The target is a DUF4166 domain-containing protein from Rhodobacterales, possibly a single domain of it.

Target sequence: MLYSRALGHTFSNLPEPLQAFHSVEDAVFYTGRVTVTHGSALTRRIAMSGGMPGKSGEMPISFRATRDDMSERWERNFDGHITRSRQWLHSDGVIAERVGTSVFLMEPRVDGDTLRIPITGLRGFGLPMPRAVLSSCEGIEGVTADGHITFDVHASLRGLGLIIRYRGTLQRAA

Starting minibinder: LYERMRAAMKTPEEKALFNLFEMMADYLVENYPDIDIDALAANFGLDDDDDEDDPERRREKYLTLFARIFGPFFGKPF

Backbone model:
């Protein structure tokens, strides 16, 4: 599994619902609710060019992840807008995620009962980008008292402010 | 193309985007001198007969590339 390989022995420190969420042996499927927030008209267009939804507000979401050898394909359905991505192990402790023309480098780590996934690198249009382009870009995953998955993801670029934030809950679908 | 787009920017966010283009171009020129900019630019329809490969020409090529990629985001031709 991709995240267990990236986290190594610390993967077992995650709450069991998060371990199950990231234990993609064949496929996993989750549904829930998400609140999507954009910064400005310009940053909304930038988010859309990266494959993210242009619609703001609270909406249903479904999530499907499938394993393909050493990688995972992710499909997030934001009320009909489908964001597809592929994730793979880039290097020791580093996951890469391709969304459209962008590749994000992520360094997941366990922090108490949460999984923190800061973005530490960006490659756009086949070009490496300076880290200074990133202002604050991180995903945080957790678990509710009822065992549902929580997520809170935001991305901001230097001088542009918020590109997109999406946060919500997911529960395993039958 | 780049100078026309830059002259048209009005909001702080639009100006910040162009400042990012300049930072990215400077970074690429300084840290990745071996990137074949002409090969990359061909994927975006740029036709450049200039064989000059000094840092200022490379910087100009990057800025033109970024203007081509992001031109559609502003909803008007440049």
């Amino acid at each position: 599994m991709l995240y267990s390989r990236a986290l190594g022995h610390t993967f077992s420190n995650l709450p069991e619902p998060l371990q199950a969420f990231h234990s993609v042996e064949d496929a996993v499927f989750y549904t829930g609710r998400v609140t999507v927030t954009h910064g400005s008209a310009l940053t909304r267009r930038i988010a859309m060019s990266g494959g993210m939804p242009g619609k703001s507000g609270e909406m249903p979401i479904s999530f499907r992840a499938t394993r393909d050898d050493m990688s995972e394909r992710w499909e997030r359905n934001f009320d009909g807008h489908i964001t597809r991505s592929r994730q793979w192990l880039h290097s020791d402790g580093v996951i890469a995620e391709r969304v459209g023309t962008s590749v994000f480098l992520m360094e997941p780590r366990v922090d108490g009962d949460t999984l923190r996934i800061p973005i530490t690198g960006l490659r756009g249009f086949g070009l490496p980008m300076p880290r200074a382009v990133l202002s604050s870009c991180e995903g945080i995953e957790g678990v509710t008292a009822d065992g549902h998955i929580t997520f809170d993801v935001h991305a901001s670029l230097r001088g542009l402010g918020l590109i997109i934030r999406y946060r919500g809950t997911l529960q395993r679908a039958a | 193309l780049y100078e026309r787009m830059r002259a048209a920017m009005k909001t702080p966010e639009e100006k910040a985007l162009f400042n990012l283009f300049e930072m990215m171009a400077d970074y690429l020129v300084e840290n990745y001198p071996d990137i074949d900019i002409d090969a990359l630019a061909a994927n975006f329809g740029l036709d450049d007969d200039d064989d000059e490969d000094d840092p200022e020409r490379r910087r100009e090529k990057y800025l033109t590339l970024f203007a081509r990629i992001f031109g559609p985001f502003f909803g008007k031709p440049f």

All structures and outcomes here are computed predictions, not laboratory measurements.

## Trial 1

What do the binder swaps Y27D, in helix 2, and Y32L, in the following loop, do to the starting design? The variant is a far poorer predicted binder, so the parent, meaning the best design so far, stays. Binder Tyr27 lies against target Met129 and Pro130, and Tyr32 against target Pro128; the variant cannot be placed reliably. Aromatic rings probably suit this proline-rich loop, though neither swap is tested alone.

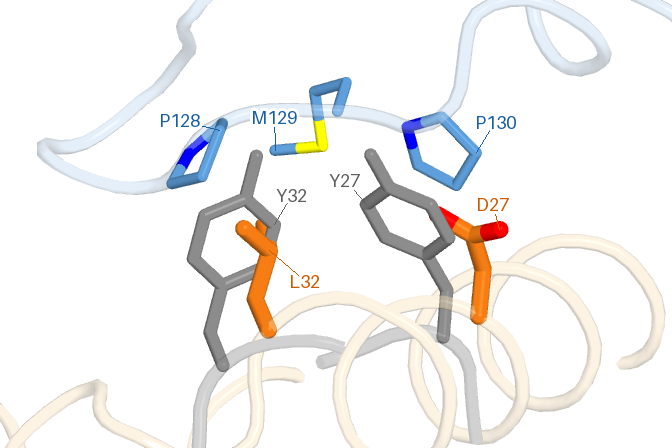
Y27D and Y32L beside target Pro128, Met129 and Pro130, with old side chains gray, new ones orange and target residues blue. Throughout, dashed lines are the polar contacts of just the one model drawn; a bond that most other predictions lack is treated as absent in the text.

## Trial 2

How does F18M in helix 2 fare with Y62R in helix 4? The pair comes out far behind in the prediction and is dropped. Binder Phe18 has no consistent target contact, while Tyr62 rests against target Leu127. No dependable binding mode remains. A charge beside that leucine is a plausible cause, but losing Phe18 could also disturb the fold.

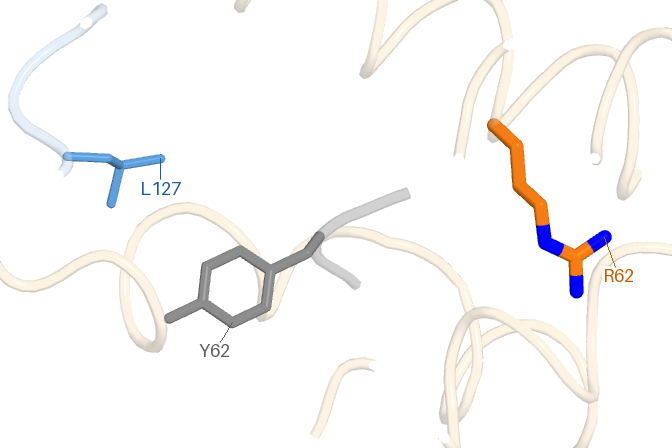
Y62R near target Leu127, with the variant overlaid on the parent's pose.

## Trial 3

What follows from L40N in helix 3? Predicted binding is essentially unchanged, and the parent stays. Binder Leu40 contacts target Leu127, whereas asparagine only grazes it and Phe125. Binder Ile35 and Phe66 pick up target Pro128 and Met129, respectively, perhaps compensating.

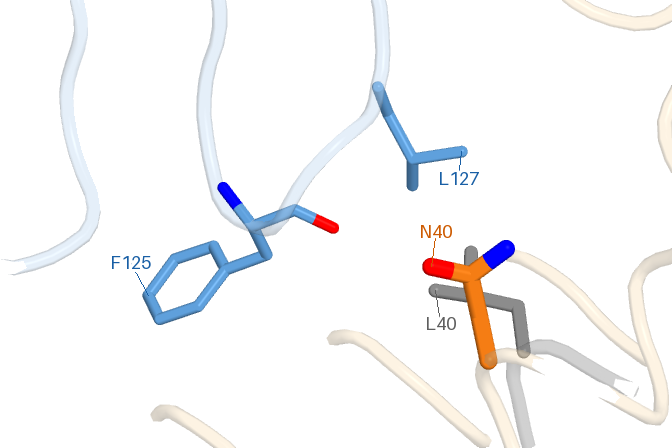
L40N beside target Phe125 and Leu127.

## Trial 4

What about L28I in helix 2 with L40Q? They come out level with the parent in the prediction and are not kept. Binder Ile28 retains leucine's contacts with target Leu127 and Pro128, and Gln40 still reaches Leu127. The binder shifts, trading some contacts for others. Position 40 again seems tolerant of an uncharged polar side chain.

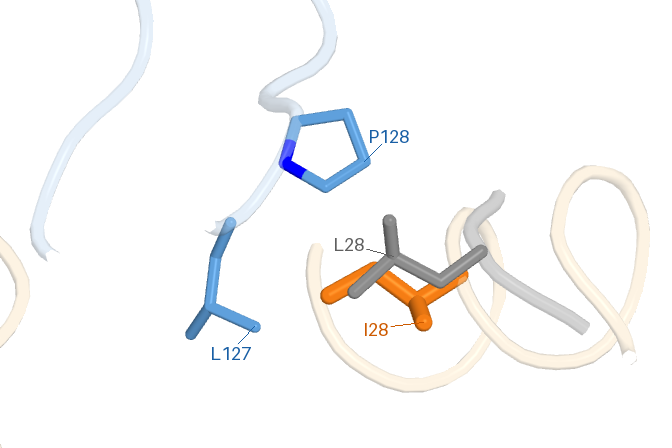
L28I beside target Leu127 and Pro128.

## Trial 5

How does F73V in helix 4 affect the design? It is expected to enhance affinity and gives the new parent. Binder Phe73 touches target Ile46 and Ser49 and makes a backbone hydrogen bond to target Arg45. Valine keeps that bond and Ile46, gives up Ser49 and settles against Arg45. Binder Leu17 also gains target Ile46, and Phe66 gains target Met129. The smaller side chain may let the binder seat better against this target helix.

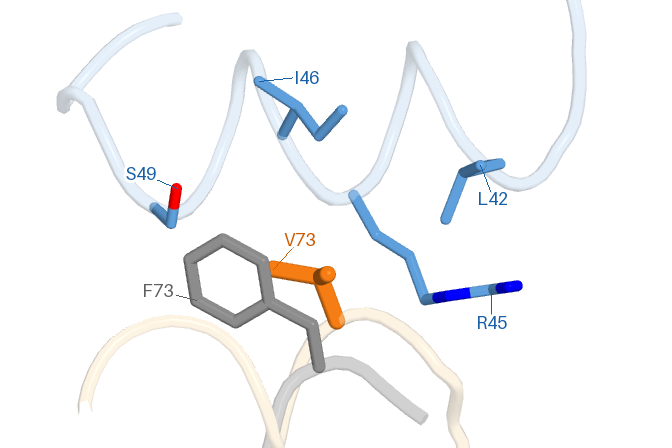
F73V beside target Leu42, Arg45, Ile46 and Ser49.

## Trial 6

What happens with F44Y in helix 3 and E52G in a loop? Predicted affinity hardly moves, and neither is kept. Binder Phe44 lies against target Phe125, which tyrosine merely brushes. Binder position 52 makes no lasting target contact as either residue.

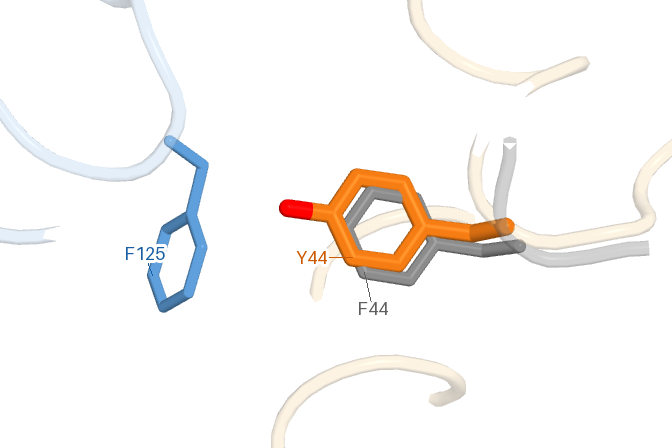
F44Y beside target Phe125.

## Trial 7

And F44Y by itself? It too ties with the parent in the prediction, so Phe44 stays. The binder's contact with target Phe125 again fades without evident cost, perhaps because binder Ile69 and Phe70 also cover that ring.

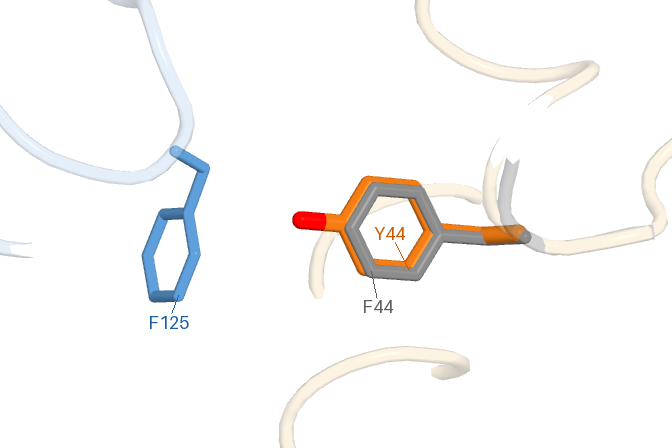
F44Y and target Phe125.

## Trial 8

Where do L28D in helix 2 and F74R in helix 4 lead? The variant is expected to be a much weaker binder and is discarded. In the parent, binder Leu28 meets target Leu127 and Pro128, and Phe74 sits near target Leu42; the variant has no trustworthy placement. Both swaps bring charge to nonpolar surfaces, where shedding water is costly, so either could be responsible.

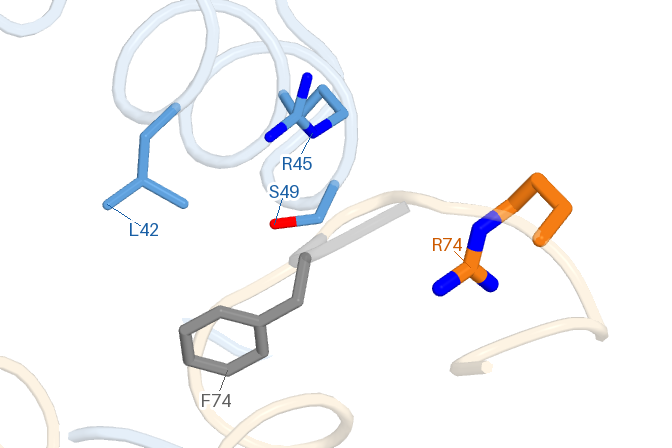
F74R near target Leu42, Arg45 and Ser49, with the variant overlaid on the parent's pose.

## Trial 9

What is the effect of M24I in helix 2 with V73T? The prediction shows little difference, and the parent stands. Binder Ile24 keeps methionine's contacts with target Met129, Pro130 and Val133. Binder Thr73 still meets target Arg45 and Ile46, although the backbone hydrogen bond disappears. Threonine's valine-like shape may be enough here.

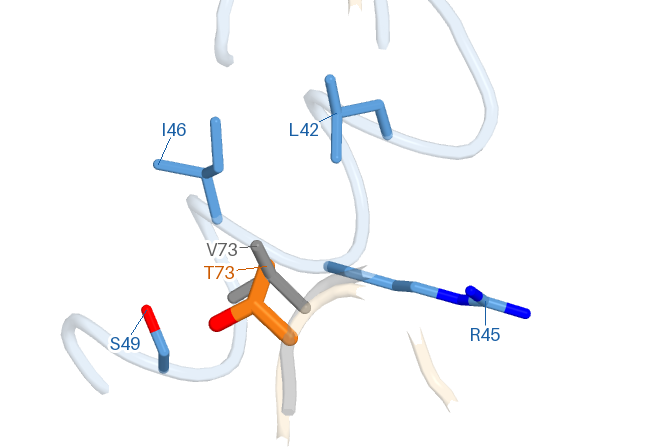
V73T beside target Leu42, Arg45, Ile46 and Ser49.

## Trial 10

How do L28F and Y62H perform together? They are expected to reduce affinity sharply and are set aside. Binder Phe28 keeps target Leu127 but exchanges Pro128 for Met129, while His62 loses tyrosine's hold on Leu127. The binder shifts, and its Leu40 and Phe66 also leave Leu127. A new salt bridge from binder Glu60 to target Arg45 apparently cannot offset the broken hydrophobic cluster.

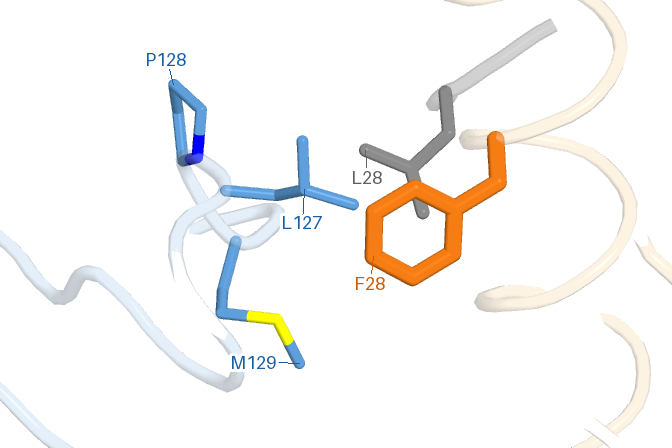
L28F beside target Leu127, Pro128 and Met129.

## Trial 11

What does Y62M do alone? It makes a poorer predicted binder, so Tyr62 stays. Methionine only skims target Leu127, and binder Phe66 loses that residue too. Since methionine is nonpolar, hydrophobicity alone seems insufficient: tyrosine's broad ring probably helps organize the cluster.

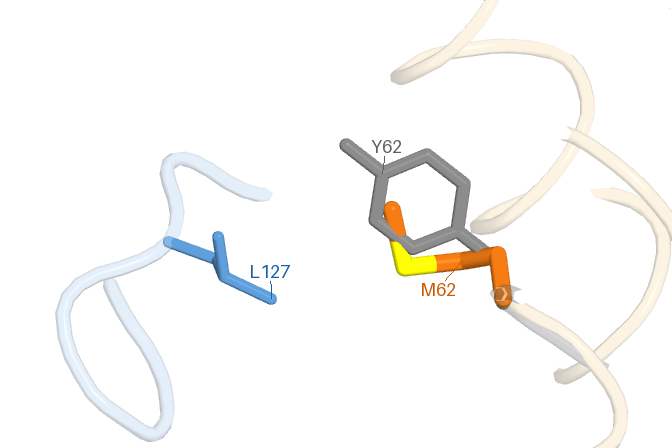
Y62M beside target Leu127.

## Trial 12

What comes of L20F in helix 2 with F66P in helix 4? The variant falls far behind in the prediction and is dropped. Binder Leu20 contacts target Arg158 and Leu160, and Phe66 contacts target Leu127 and Met129. After the swaps, no convincing complex emerges. Proline may disrupt helix 4 and phenylalanine may crowd position 20, but their effects cannot be separated.

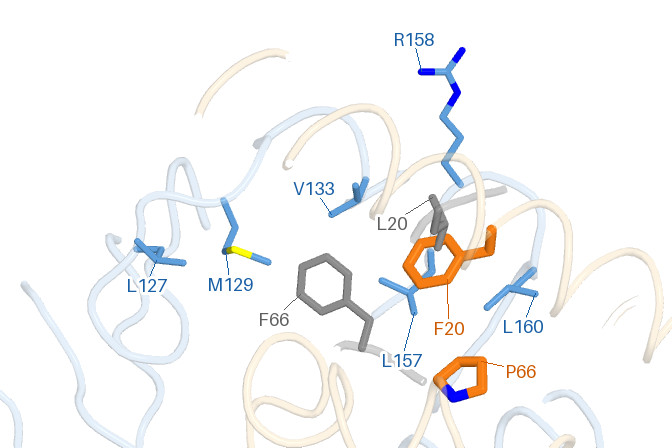
L20F and F66P with target Leu127, Met129, Val133, Leu157, Arg158 and Leu160.

## Trial 13

How does F44Y fare alongside P77D in the C-terminal loop? The result is a better predicted binder and becomes the parent. Binder Tyr44 again only brushes target Phe125, and position 77 has no regular target contact before or after. Elsewhere, binder Glu13 gains target Leu42 and Leu160, and Leu20 gains target Leu157. Because F44Y alone is neutral, the benefit presumably comes from P77D or the combination; local contacts do not explain it.

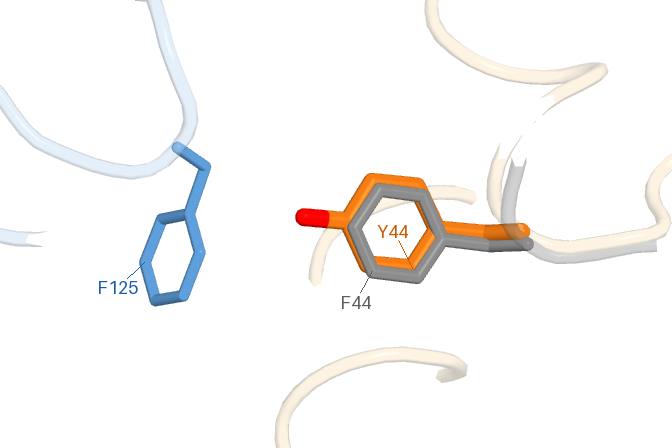
F44Y next to target Phe125.

## Trial 14

What changes with L28W and, in helix 4, I69L? The pair is expected to reduce affinity and is not kept. Binder Trp28 retains target Leu127, adds Met129 and replaces leucine's nonpolar contact with Pro128 by a hydrogen bond to its backbone. Binder Leu69 meets target Phe125 as isoleucine does. Farther away, binder Glu13 loses its hydrogen bond to target Ser40, and both Glu13 and Ala16 lose target Leu160. The bulky ring may be displacing helix 2.

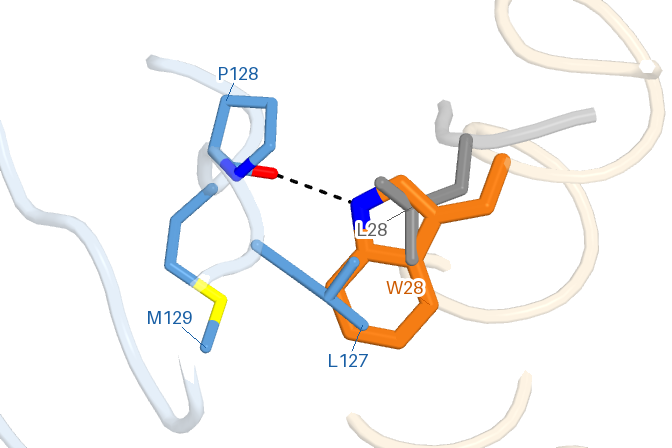
L28W beside target Leu127, Pro128 and Met129.

## Trial 15

What do L65F and F74L, both in helix 4, produce? The variant comes out ahead in the prediction and becomes the parent. Binder Leu65 hardly reaches target Leu127, whereas Phe65 engages target Phe125, as binder Tyr44 now does too. Binder position 74 stays marginal, near target Leu42, and Leu17 loses its contact with Leu42. Fuller aromatic enclosure of Phe125 is a reasonable explanation, though neither swap is isolated.

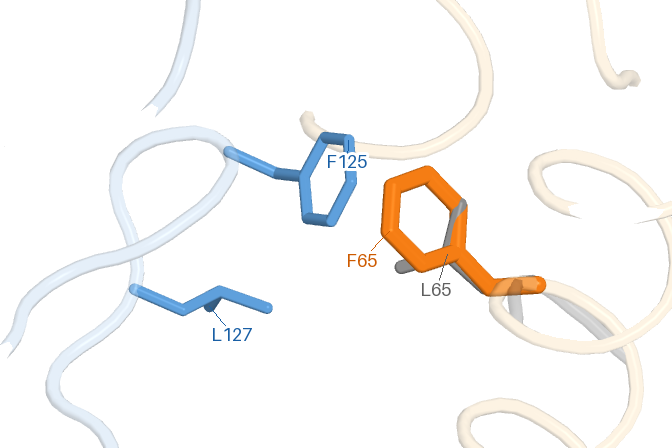
L65F beside target Phe125 and Leu127.

## Trial 16

How about A7S in helix 1 with A41L in helix 3? Expected binding is about the same, and the parent remains. Neither binder position consistently touches the target before or after, which fits the outcome. The loss of binder Ala16's contact with target Gly159 has no evident cost.

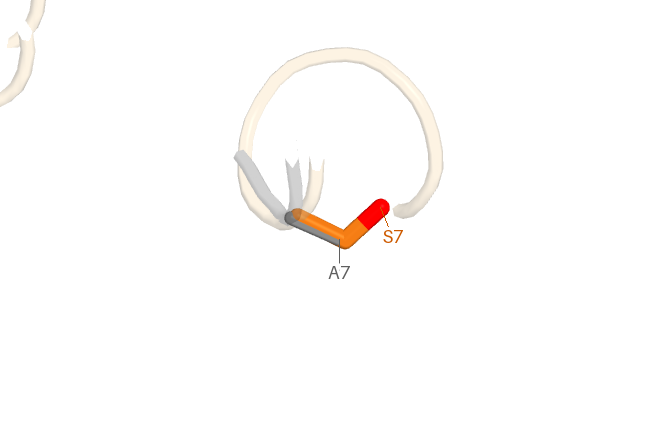
A7S, with no target residue close enough to draw.

## Trial 17

What results from L20W and L28Y in helix 2? The variant is expected to be a far weaker binder and is discarded. Binder Leu20 contacts target Val133, Leu157 and Arg158; tryptophan keeps only Val133 and turns to Met129 and Leu160. Binder Tyr28 retains target Leu127 and Pro128, adding a hydrogen bond to the latter's backbone. Meanwhile binder Ala16 loses target Gly159 and Leu160, and Met23 loses target Ala132. The larger rings plausibly pry helix 2 away.

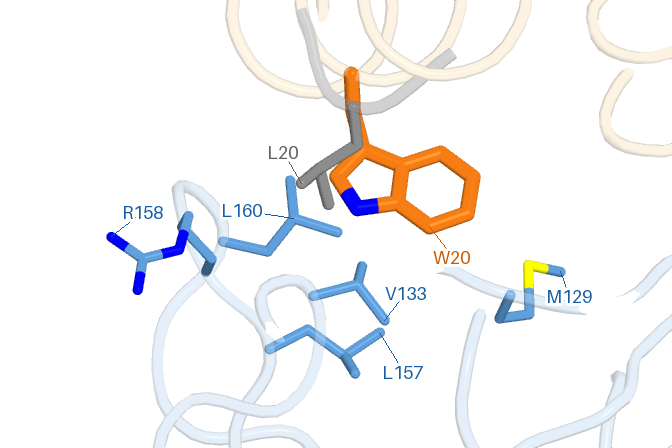
L20W among target Met129, Val133, Leu157, Arg158 and Leu160.

## What the predictions favor

The best design comes from trial 15 and carries F44Y, L65F, F73V, F74L and P77D. It is a far better predicted binder than the start, with a confidently modelled interface.

Final sequence: LYERMRAAMKTPEEKALFNLFEMMADYLVENYPDIDIDALAANYGLDDDDDEDDPERRREKYLTFFARIFGPVLGKDF

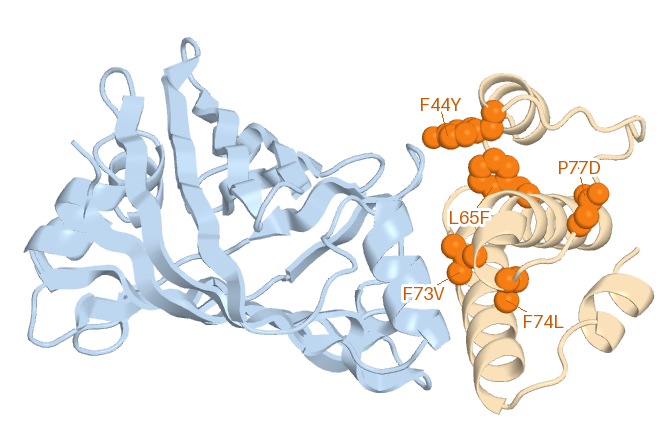
The final complex, with the target pale blue, the binder pale orange and side chains that differ from the start as orange spheres.

The predictions favor a largely nonpolar surface around the target loop from Phe125 to Pro130. Binder Tyr44, Phe65, Ile69 and Phe70 surround target Phe125. Binder Leu28, Ile35, Leu40, Tyr62 and Phe66 gather around target Leu127, with tyrosine preferred to methionine at 62, while position 40 tolerates asparagine or glutamine. Binder Tyr27 and Tyr32 cover the target's prolines.

Along binder helix 2, moderately sized nonpolar side chains at 17, 20, 23 and 24 together span target Ile46, Met129 to Val133 and Leu157 to Leu160. At binder position 73, compact valine suits target Arg45 and Ile46 better than phenylalanine.

The predictions argue against large rings at binder positions 20 and 28, charges at 27, 28, 62 and 74, and proline within helix 4, although all these warnings come from paired swaps. In these models, a new hydrogen bond or salt bridge does not make up for disturbed hydrophobic packing.